# Mutating a nanobody against a gliding motility-associated C-terminal domain

The binder, a nanobody, covers a face of β-strands and their neighbouring loops on a gliding motility-associated C-terminal domain-containing protein from Bacteroidota. This surface mixes aliphatic and tyrosine side chains with charged and polar ones. All structures and outcomes described here are computed, and none comes from an experiment.

Target sequence: MIQNETEETEIRQPTFSIPNIFTPNGDNINDFFVIEQIPDIESSHLYIYNLSGRVLYEKMNYKNDWNGNHLPDGVYLYIYKFIYKGNEFIRKGTLTIKRR

Starting nanobody: QVQLQESGGGLVQAGGSLRLSCKASGIILSRYLGTWYRQAPGKERELVALITPAGHTITVDSVKGRFTISRDNVQNTVYLEMNNLKPEDTAVYYCNAFYVGQGLDYWGQGTQVTVSS

Here is the predicted structure of the unmutated complex.
């Protein structure tokens, strides 16, 4: 009885990769912030903040096309909000921009 | 020693309100990303709301309009104001402080919120 109650109803956060570094130096290697695409992501909203928590980049339905713009090398905060199988999830982490 | 202390949880009827507090010692909480998470029995812990050092807030859509995150820098405290509570809001609520520059996470012990129908 006890085992059966927890298996059936939970939509768990999906497993996928969000990198903590990319190198937008124009060599065609890691020039963009690429979030692993998985099936059943219905929508997304990406935020990038500086260390003081000010929004530097914001994108609805992110298309893996952000090259860090003119941001200096350093550490940033990403927040990735997404809908997966009708449920909302938020991932947060650090992101290093390193051109050299 | 860094410590985050949650308070304000309890038992409340559906439609009721609670205000959770997360008081910090050992850090200046306003320099951190302040976050409330919750974990219902048998479920994964989920992020509910966050506030950045600059005051930008993000709230999950399921509680948007009902829950408000805020901060009092003098009291070194982050709040979660919860209105129009529903039984599905029943969970242990955890405070988290995250310092982006050093990747440091601090967690409180959690406070139970129980919403009866």
């Amino acid at each position: 009885m006890i085992q059966n109650e927890t298996e059936e109803t939970e939509i768990r956060q999906p497993t996928f990769s969000i990198p903590n570094i990319f190198t937008p130096n124009g060599d065609n290697i890691n020039d963009f912030f690429v979030i692993e695409q998985i099936p059943d992501i219905e929508s997304s909203h990406l935020y990038i903040y500086n260390l003081s928590g000010r929004v530097l980049y914001e994108k609805m339905n992110y298309k893996n096309d952000w090259n860090g713009n003119h941001l200096p090398d350093g550490v940033y905060l990403y927040i990735y909000k997404f809908i997966y199988k009708g449920n909302e999830f938020i991932r947060k982490g650090t992101l290093t921009i390193k051109r050299r | 020693q860094v410590q985050l202390q949650e308070s304000g949880g309890g038992l409340v009827q559906a439609g009721g309100s609670l205000r959770l507090s997360c008081k910090a010692s050992g850090i200046i909480l306003s320099r951190y990303l302040g976050t409330w998470y919750r974990q219902a029995p048998g479920k994964e812990r989920e992020l509910v709301a966050l506030i950045t050092p600059a005051g930008h807030t993000i709230t999950v859509d399921s509680v948007k309009g009902r829950f408000t995150i805020s901060r009092d820098n003098v009291q070194n405290t982050v709040y979660l104001e919860m209105n129009n509570l529903k039984p599905e809001d029943t969970a242990v609520y955890y405070c988290n402080a995250f310092y982006v520059g050093q990747g440091l996470d601090y967690w409180g012990q959690g406070t139970q919120v129980t919403v009866s129908s």

Residues are numbered sequentially along each chain, not by an antibody scheme. The target's strands present Tyr47, Tyr49, Leu77, Ile79 and Ile90 alongside Lys81, Glu88, Lys92 and Thr94, and a loop runs from Leu51 to Val55. The nanobody meets them with its framework and its CDR loops. Each step mutates the template, meaning the best design so far, and is compared with it.

## Step 1: Gly103Asp

Binder Gly103, in CDR3, has no stable contact with the target. Replacing it with aspartate leaves predicted binding essentially unchanged, and the starting design remains the template. Asp103 also finds no partner, which probably explains the indifference, although binder Ala54 now touches target Arg54.

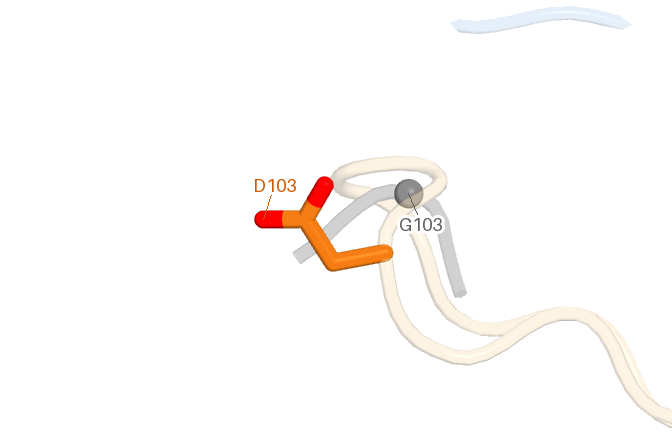
Gly103Asp, with the old binder laid onto the new pose and no target residue near enough to draw; close-ups show old side chains in gray, new ones in orange and target residues in blue. These views use one predicted model apiece and draw its polar contacts as dashes; the text counts only contacts that most of the models share.

## Step 2: Leu33Asn

Binder Leu33, in CDR1, rests against target Leu77. Asparagine here is predicted to impair binding and is not kept. The variant has no reliable placement on the target. A polar amide is probably a poor partner for the hydrocarbon side chain of Leu77.

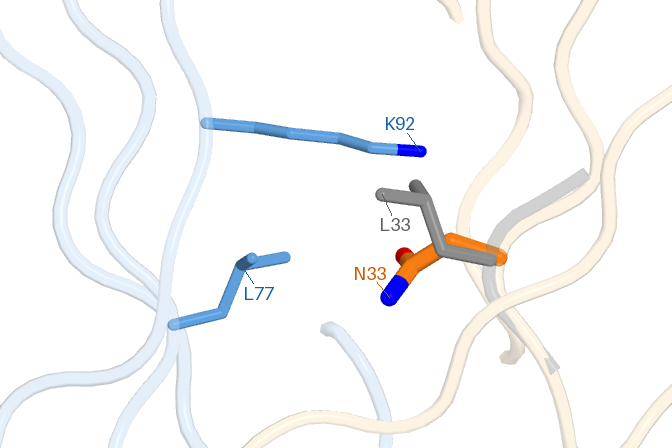
Leu33Asn laid onto the earlier pose, with target Leu77 and Lys92.

## Step 3: Leu33Tyr, Phe98Val and Gly101Phe

Binder Leu33 and the CDR3 residue Phe98 both contact target Leu77. Phe98 also reaches Thr94, while Gly101 grazes target Leu51. The combination gives a predicted loss and is dropped. Its pose is uncertain. The added rings may crowd the interface, or valine may leave a gap, but the effects cannot be separated.

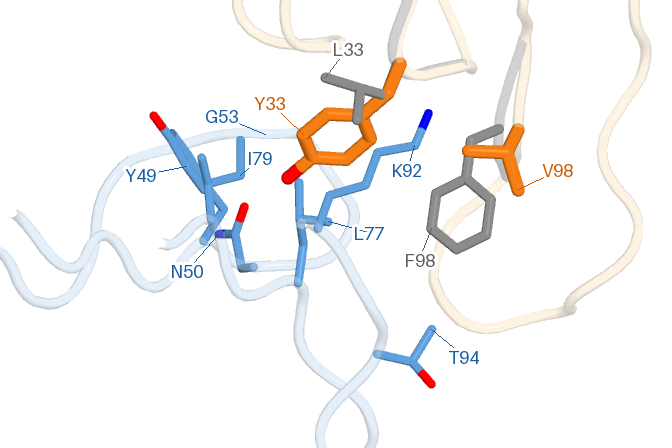
Leu33Tyr and Phe98Val laid onto the earlier pose, with target residues including Leu77, Ile79, Lys92 and Thr94.

## Step 4: Thr52Lys, His56Tyr and Phe98Met

In CDR2, binder Thr52 touches target Tyr49 and Gly53 and hydrogen-bonds to the Gly53 backbone. His56 lies against target Tyr47, Tyr49 and Val55 and hydrogen-bonds to Tyr49, while Phe98 covers Leu77 and Thr94. Together the mutations are predicted to impair binding, so the template stands. No dependable complex emerges. Longer CDR2 side chains could disrupt these short-range hydrogen bonds, though no single mutation can be blamed.

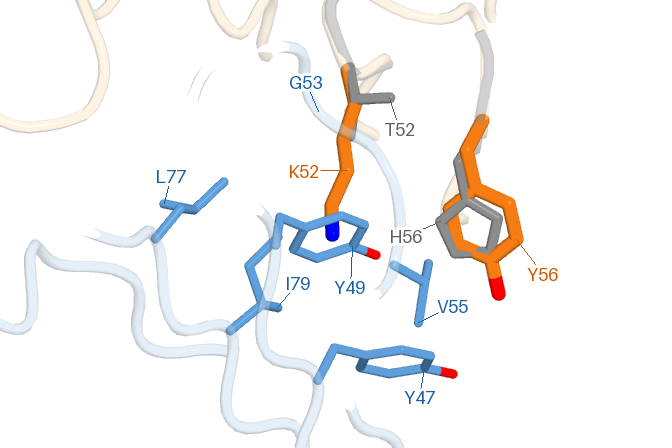
Thr52Lys and His56Tyr laid onto the earlier pose, with target residues including Tyr47, Tyr49, Gly53 and Val55.

## Step 5: Phe98Ile

Binder Phe98, which spans target Leu77 and Thr94, becomes isoleucine. A predicted loss follows, and the mutation is discarded. The binding mode is left unresolved. Isoleucine is still hydrophobic, so the difficulty may be its shape, which branches right beside the backbone.

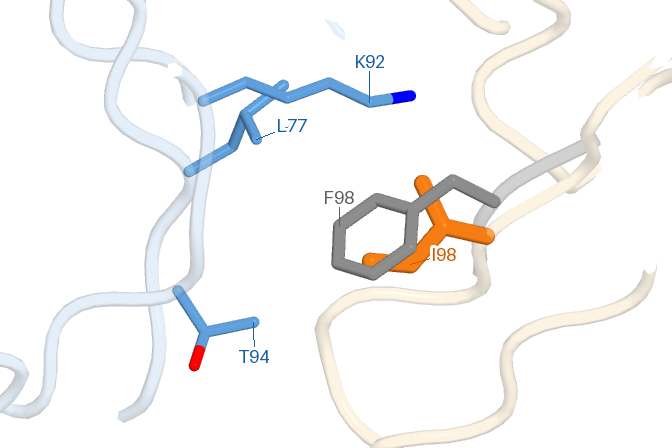
Phe98Ile, with target Leu77, Lys92 and Thr94.

## Step 6: Phe98Leu

The same binder phenylalanine, over target Leu77 and Thr94, becomes leucine. This is predicted to improve binding, and the variant becomes the template.

Leu98 only brushes target Leu77 and Lys92, but binder Thr35, Tyr37 and Leu47 now pack against Lys92. Binder Glu44 loses its hydrogen bond to the target Gln13 backbone. Removing the ring may let the neighbours close around the lysine, and leucine, branching farther out than isoleucine, apparently fits the space.

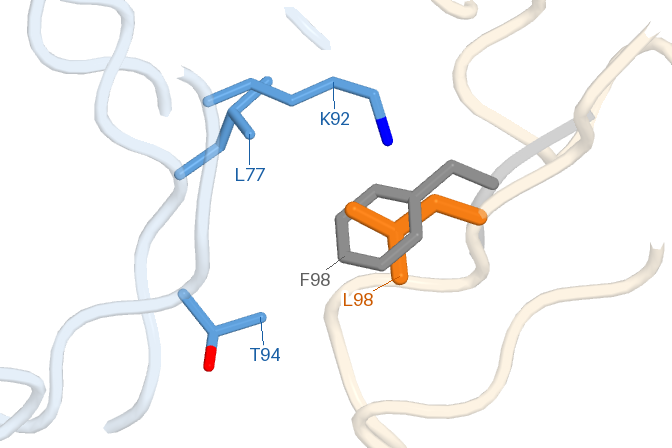
Phe98Leu, with target Leu77, Lys92 and Thr94.

## Step 7: Gly101Ala

Binder Gly101 lies at the edge of contact with target Leu51. Alanine produces a predicted loss and is not carried forward. Ala101 does settle against Leu51, and binder Thr35 gains a hydrogen bond to target Lys92, so the contacts do not explain the result.

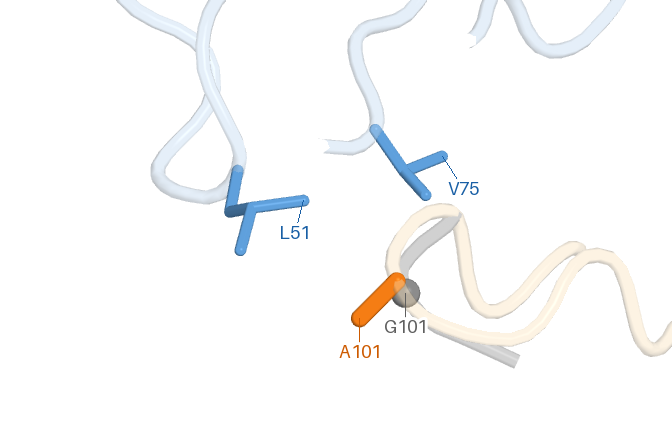
Gly101Ala, with target Leu51 and Val75.

## Step 8: His56Thr

In the current template, binder His56 leans on target Tyr49. Threonine causes a large predicted loss and is rejected. The nanobody can no longer be placed with confidence. A short, branched side chain probably cannot replace the flat imidazole against the tyrosine ring.

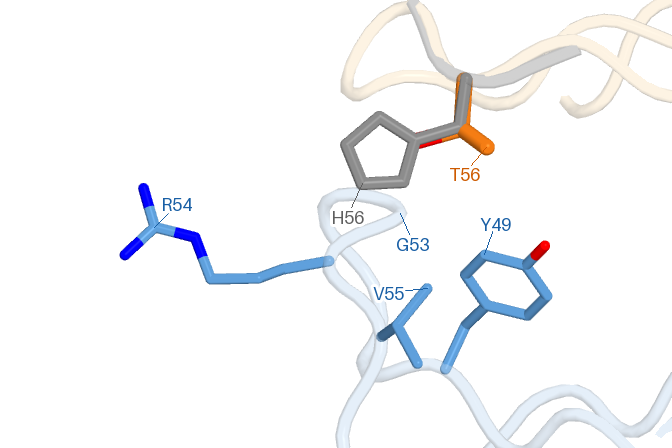
His56Thr laid onto the earlier pose, with target Tyr49, Gly53, Arg54 and Val55.

## Step 9: Leu33Val

Binder Leu33 now touches both target Leu77 and Lys92. Shortening it to valine yields a predicted gain, and Val33 enters the template.

Valine keeps both contacts. Binder Thr35 and Tyr37 form hydrogen bonds to Lys92, the latter in place of packing. Binder Ile58 reaches target Lys81, while binder Asp61 loses its salt bridge to that residue. The smaller side chain plausibly gives Lys92 room to meet polar partners while still offering Leu77 a nonpolar surface, which asparagine does not.

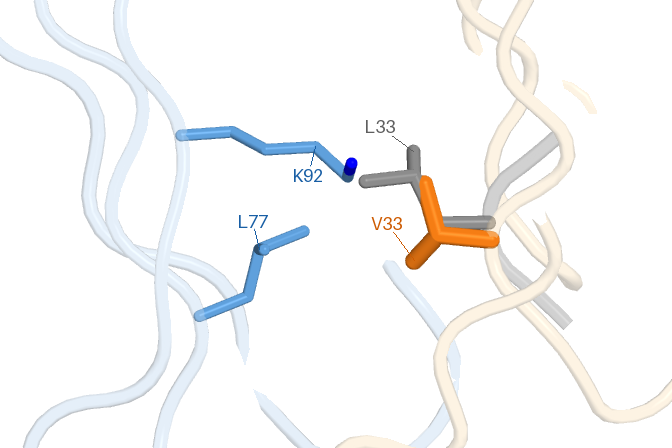
Leu33Val, with target Leu77 and Lys92.

## Step 10: Leu50Ala, Gly101Ala and Gly103Ala

Binder Leu50, in CDR2, sits on target Ile79. Gly101 skims target Leu51 and Val75, and Gly103 skims Thr94. The alanines together are predicted to impair binding severely, and the template is unchanged. No trustworthy pose is found. Truncating Leu50 could leave a cavity over Ile79, but this step cannot distinguish that from an effect of losing the flexible glycines.

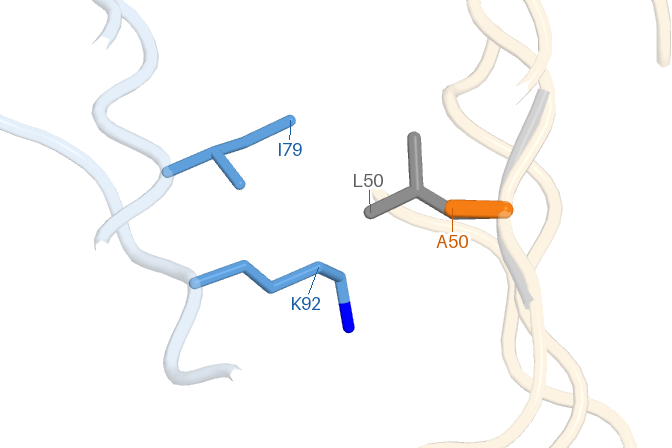
Leu50Ala laid onto the earlier pose, with target Ile79 and Lys92.

## Step 11: Val33Leu, Leu98Phe and Gln102Glu

Binder Val33 contacts target Leu77 and Lys92, Leu98 contacts Lys92 and Thr94, and Gln102 has no lasting partner. The result is a large predicted loss, and the variant is set aside.

Leu33 and Phe98 touch the same residues as their predecessors, and Glu102 stays free. Elsewhere the interface shifts. The Asp61 salt bridge to target Lys81 returns, among other contacts, while binder Gly42, Lys43 and Arg45 lose polar links to target Arg12, Glu10 and Gln13, respectively. Since the variant undoes both earlier gains, renewed bulk around Lys92 is a likely cause.

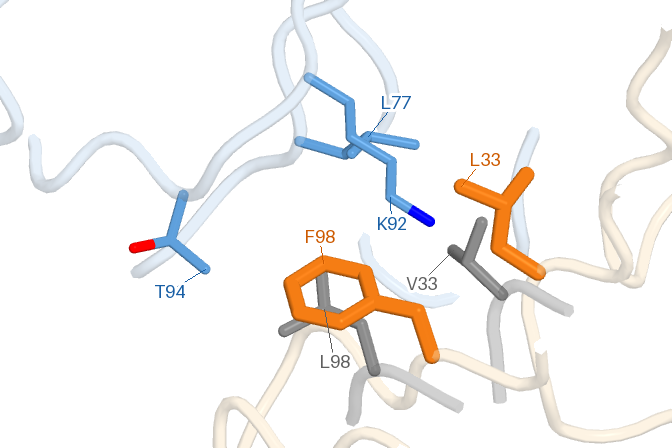
Leu98Phe and Val33Leu, with target Leu77, Lys92 and Thr94.

## Step 12: Gly101Ala

Binder Gly101, in marginal contact with target Leu51 and Val75, again becomes alanine, now alongside Val33. The mutation is predicted to improve binding and is adopted.

The new methyl group rests on Leu51, a suitable hydrophobic partner. However, that contact also forms in step 7, with the opposite outcome. The two templates differ only at position 33, so the benefit may depend on how Val33 seats the nanobody.

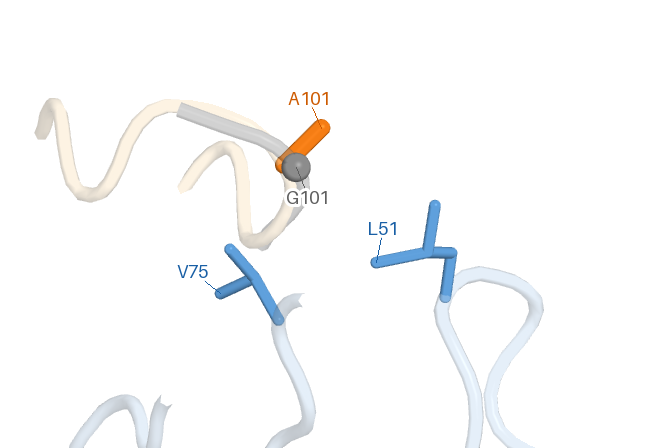
Gly101Ala, with target Leu51 and Val75.

## Step 13: Arg31Val

Binder Arg31, in CDR1, makes no persistent target contact. Valine is predicted to be about neutral, and the template keeps arginine. Val31 is likewise out of contact, which probably accounts for the tolerance. Binder Leu50 and His56 pick up contacts with target Lys92 and Tyr49, respectively, without evident benefit.

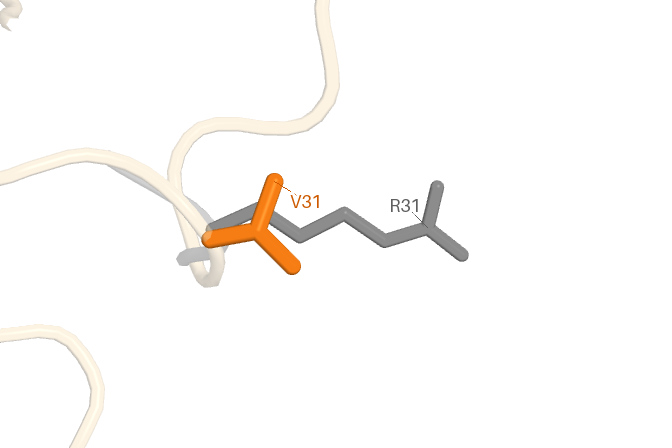
Arg31Val, with no target residue close enough to be drawn.

## Step 14: Gly34Leu, Gly103Asp and Asp105Glu

Binder Gly34 in CDR1 and Asp105 in CDR3 do not engage the target, and Gly103 lightly touches target Thr94. The combination brings a predicted gain, and all three mutations pass into the template.

Asp103 packs against Thr94 and hydrogen-bonds to it, while Glu105 forms a salt bridge with target Lys92. Leu34 makes no stable target contact. Binder His56 gains contact with target Tyr49, and Val33 loses touch with Lys92. Glutamate's extra methylene plausibly brings its charge within reach of the lysine. Still, the credit belongs to the group, particularly as Gly103Asp alone is neutral in the starting design.

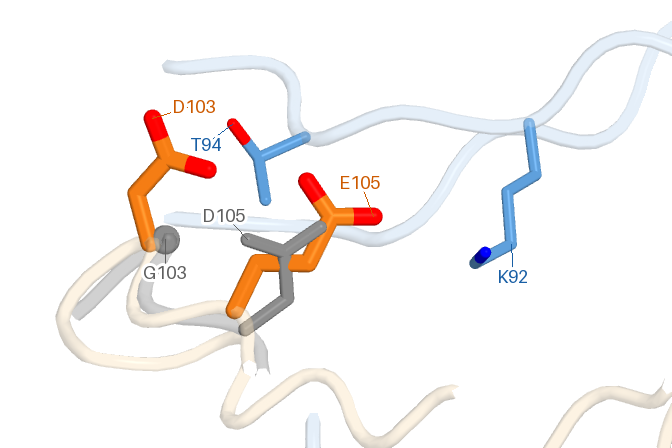
Gly103Asp and Asp105Glu, with target Lys92 and Thr94.

## Step 15: Val33Leu

Binder Val33, resting on target Leu77, is changed to leucine on its own. This is predicted to impair binding substantially, and valine stays.

Leu33 reaches Lys92 as well as Leu77. Binder Tyr37 loses its hydrogen bond to Lys92, Leu47 loses its packing there, and Ile58 leaves target Lys81. The Asp61 salt bridge to Lys81 reappears but evidently does not compensate. As step 9 also suggests, leucine seems to crowd Lys92 away from better partners.

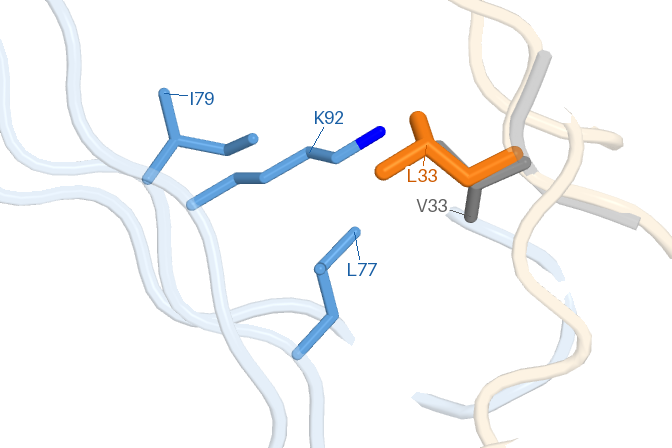
Val33Leu, with target Leu77, Ile79 and Lys92.

## Step 16: Leu104Ile

Binder Leu104, in CDR3, has no consistent contact with the target. Isoleucine makes no appreciable predicted difference and is not adopted. It too stays clear of the target, so the altered branching probably has little to act on.

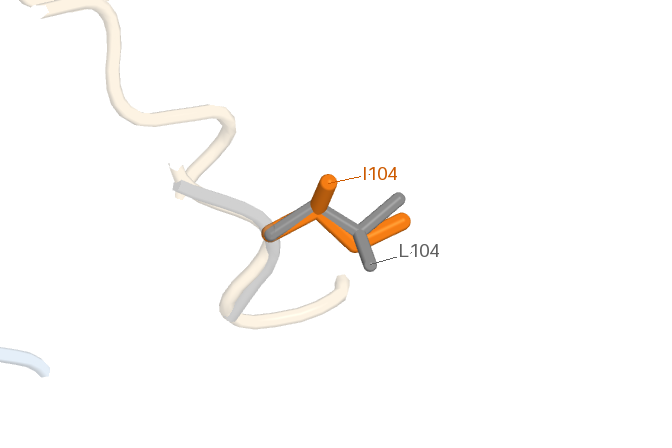
Leu104Ile, with no target residue within drawing range.

## Step 17: Gln102Glu

Binder Gln102 has no regular target partner. With glutamate, predicted binding stays about level, and the template is retained. Glu102 forms no stable contact, and a like-charge approach between binder Lys64 and target Lys81 disappears without clear effect. This suggests that the loss in step 11 stems mainly from positions 33 and 98.

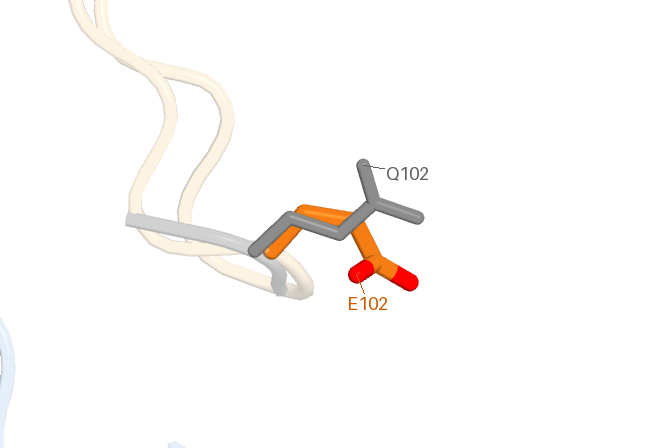
Gln102Glu, with no target residue near enough to appear.

## The resulting design

The best design is the template from step 14, carrying Leu33Val, Gly34Leu, Phe98Leu, Gly101Ala, Gly103Asp and Asp105Glu. It has a confidently modelled interface and shows a large predicted gain over the start.

Final nanobody: QVQLQESGGGLVQAGGSLRLSCKASGIILSRYVLTWYRQAPGKERELVALITPAGHTITVDSVKGRFTISRDNVQNTVYLEMNNLKPEDTAVYYCNALYVAQDLEYWGQGTQVTVSS

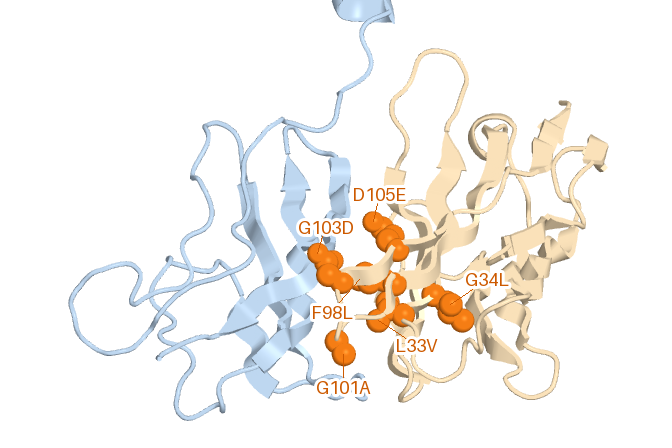
The whole final complex, with the target in pale blue, the binder in pale orange and side chains that differ from the start as orange spheres.

## What the target wants from a binder

The predictions favor a binder that leaves room for target Lys92 and surrounds it with partners. Binder Thr35, Tyr37 and Asn96 supply hydrogen bonds, Glu105 supplies the opposite charge, and Leu47 and Leu98 pack against it. Position 33, over target Leu77, does best with a small hydrophobic side chain, valine rather than leucine or asparagine. Position 98 prefers leucine to phenylalanine, and isoleucine fares worse than either.

In CDR2, the predictions favor keeping the ring of His56 against target Tyr49. Binder Thr52 and Ala54 hydrogen-bond to the backbone of the target's loop, and Leu50 and Ile58 cover Ile79, though none of these is tested alone. In CDR3, Val100 and Ala101 give target Leu51 nonpolar partners, with alanine helping only in the Val33 background, and Asp103 offers Thr94 a hydrogen-bond acceptor. Positions 31, 102 and 104 lie off the interface and tolerate the substitutions tried.

The changes to avoid, on these predictions, are added bulk beside Lys92, a polar amide over Leu77, a short side chain in place of His56, and recovering the Lys81 salt bridge at the expense of the contacts around Lys92.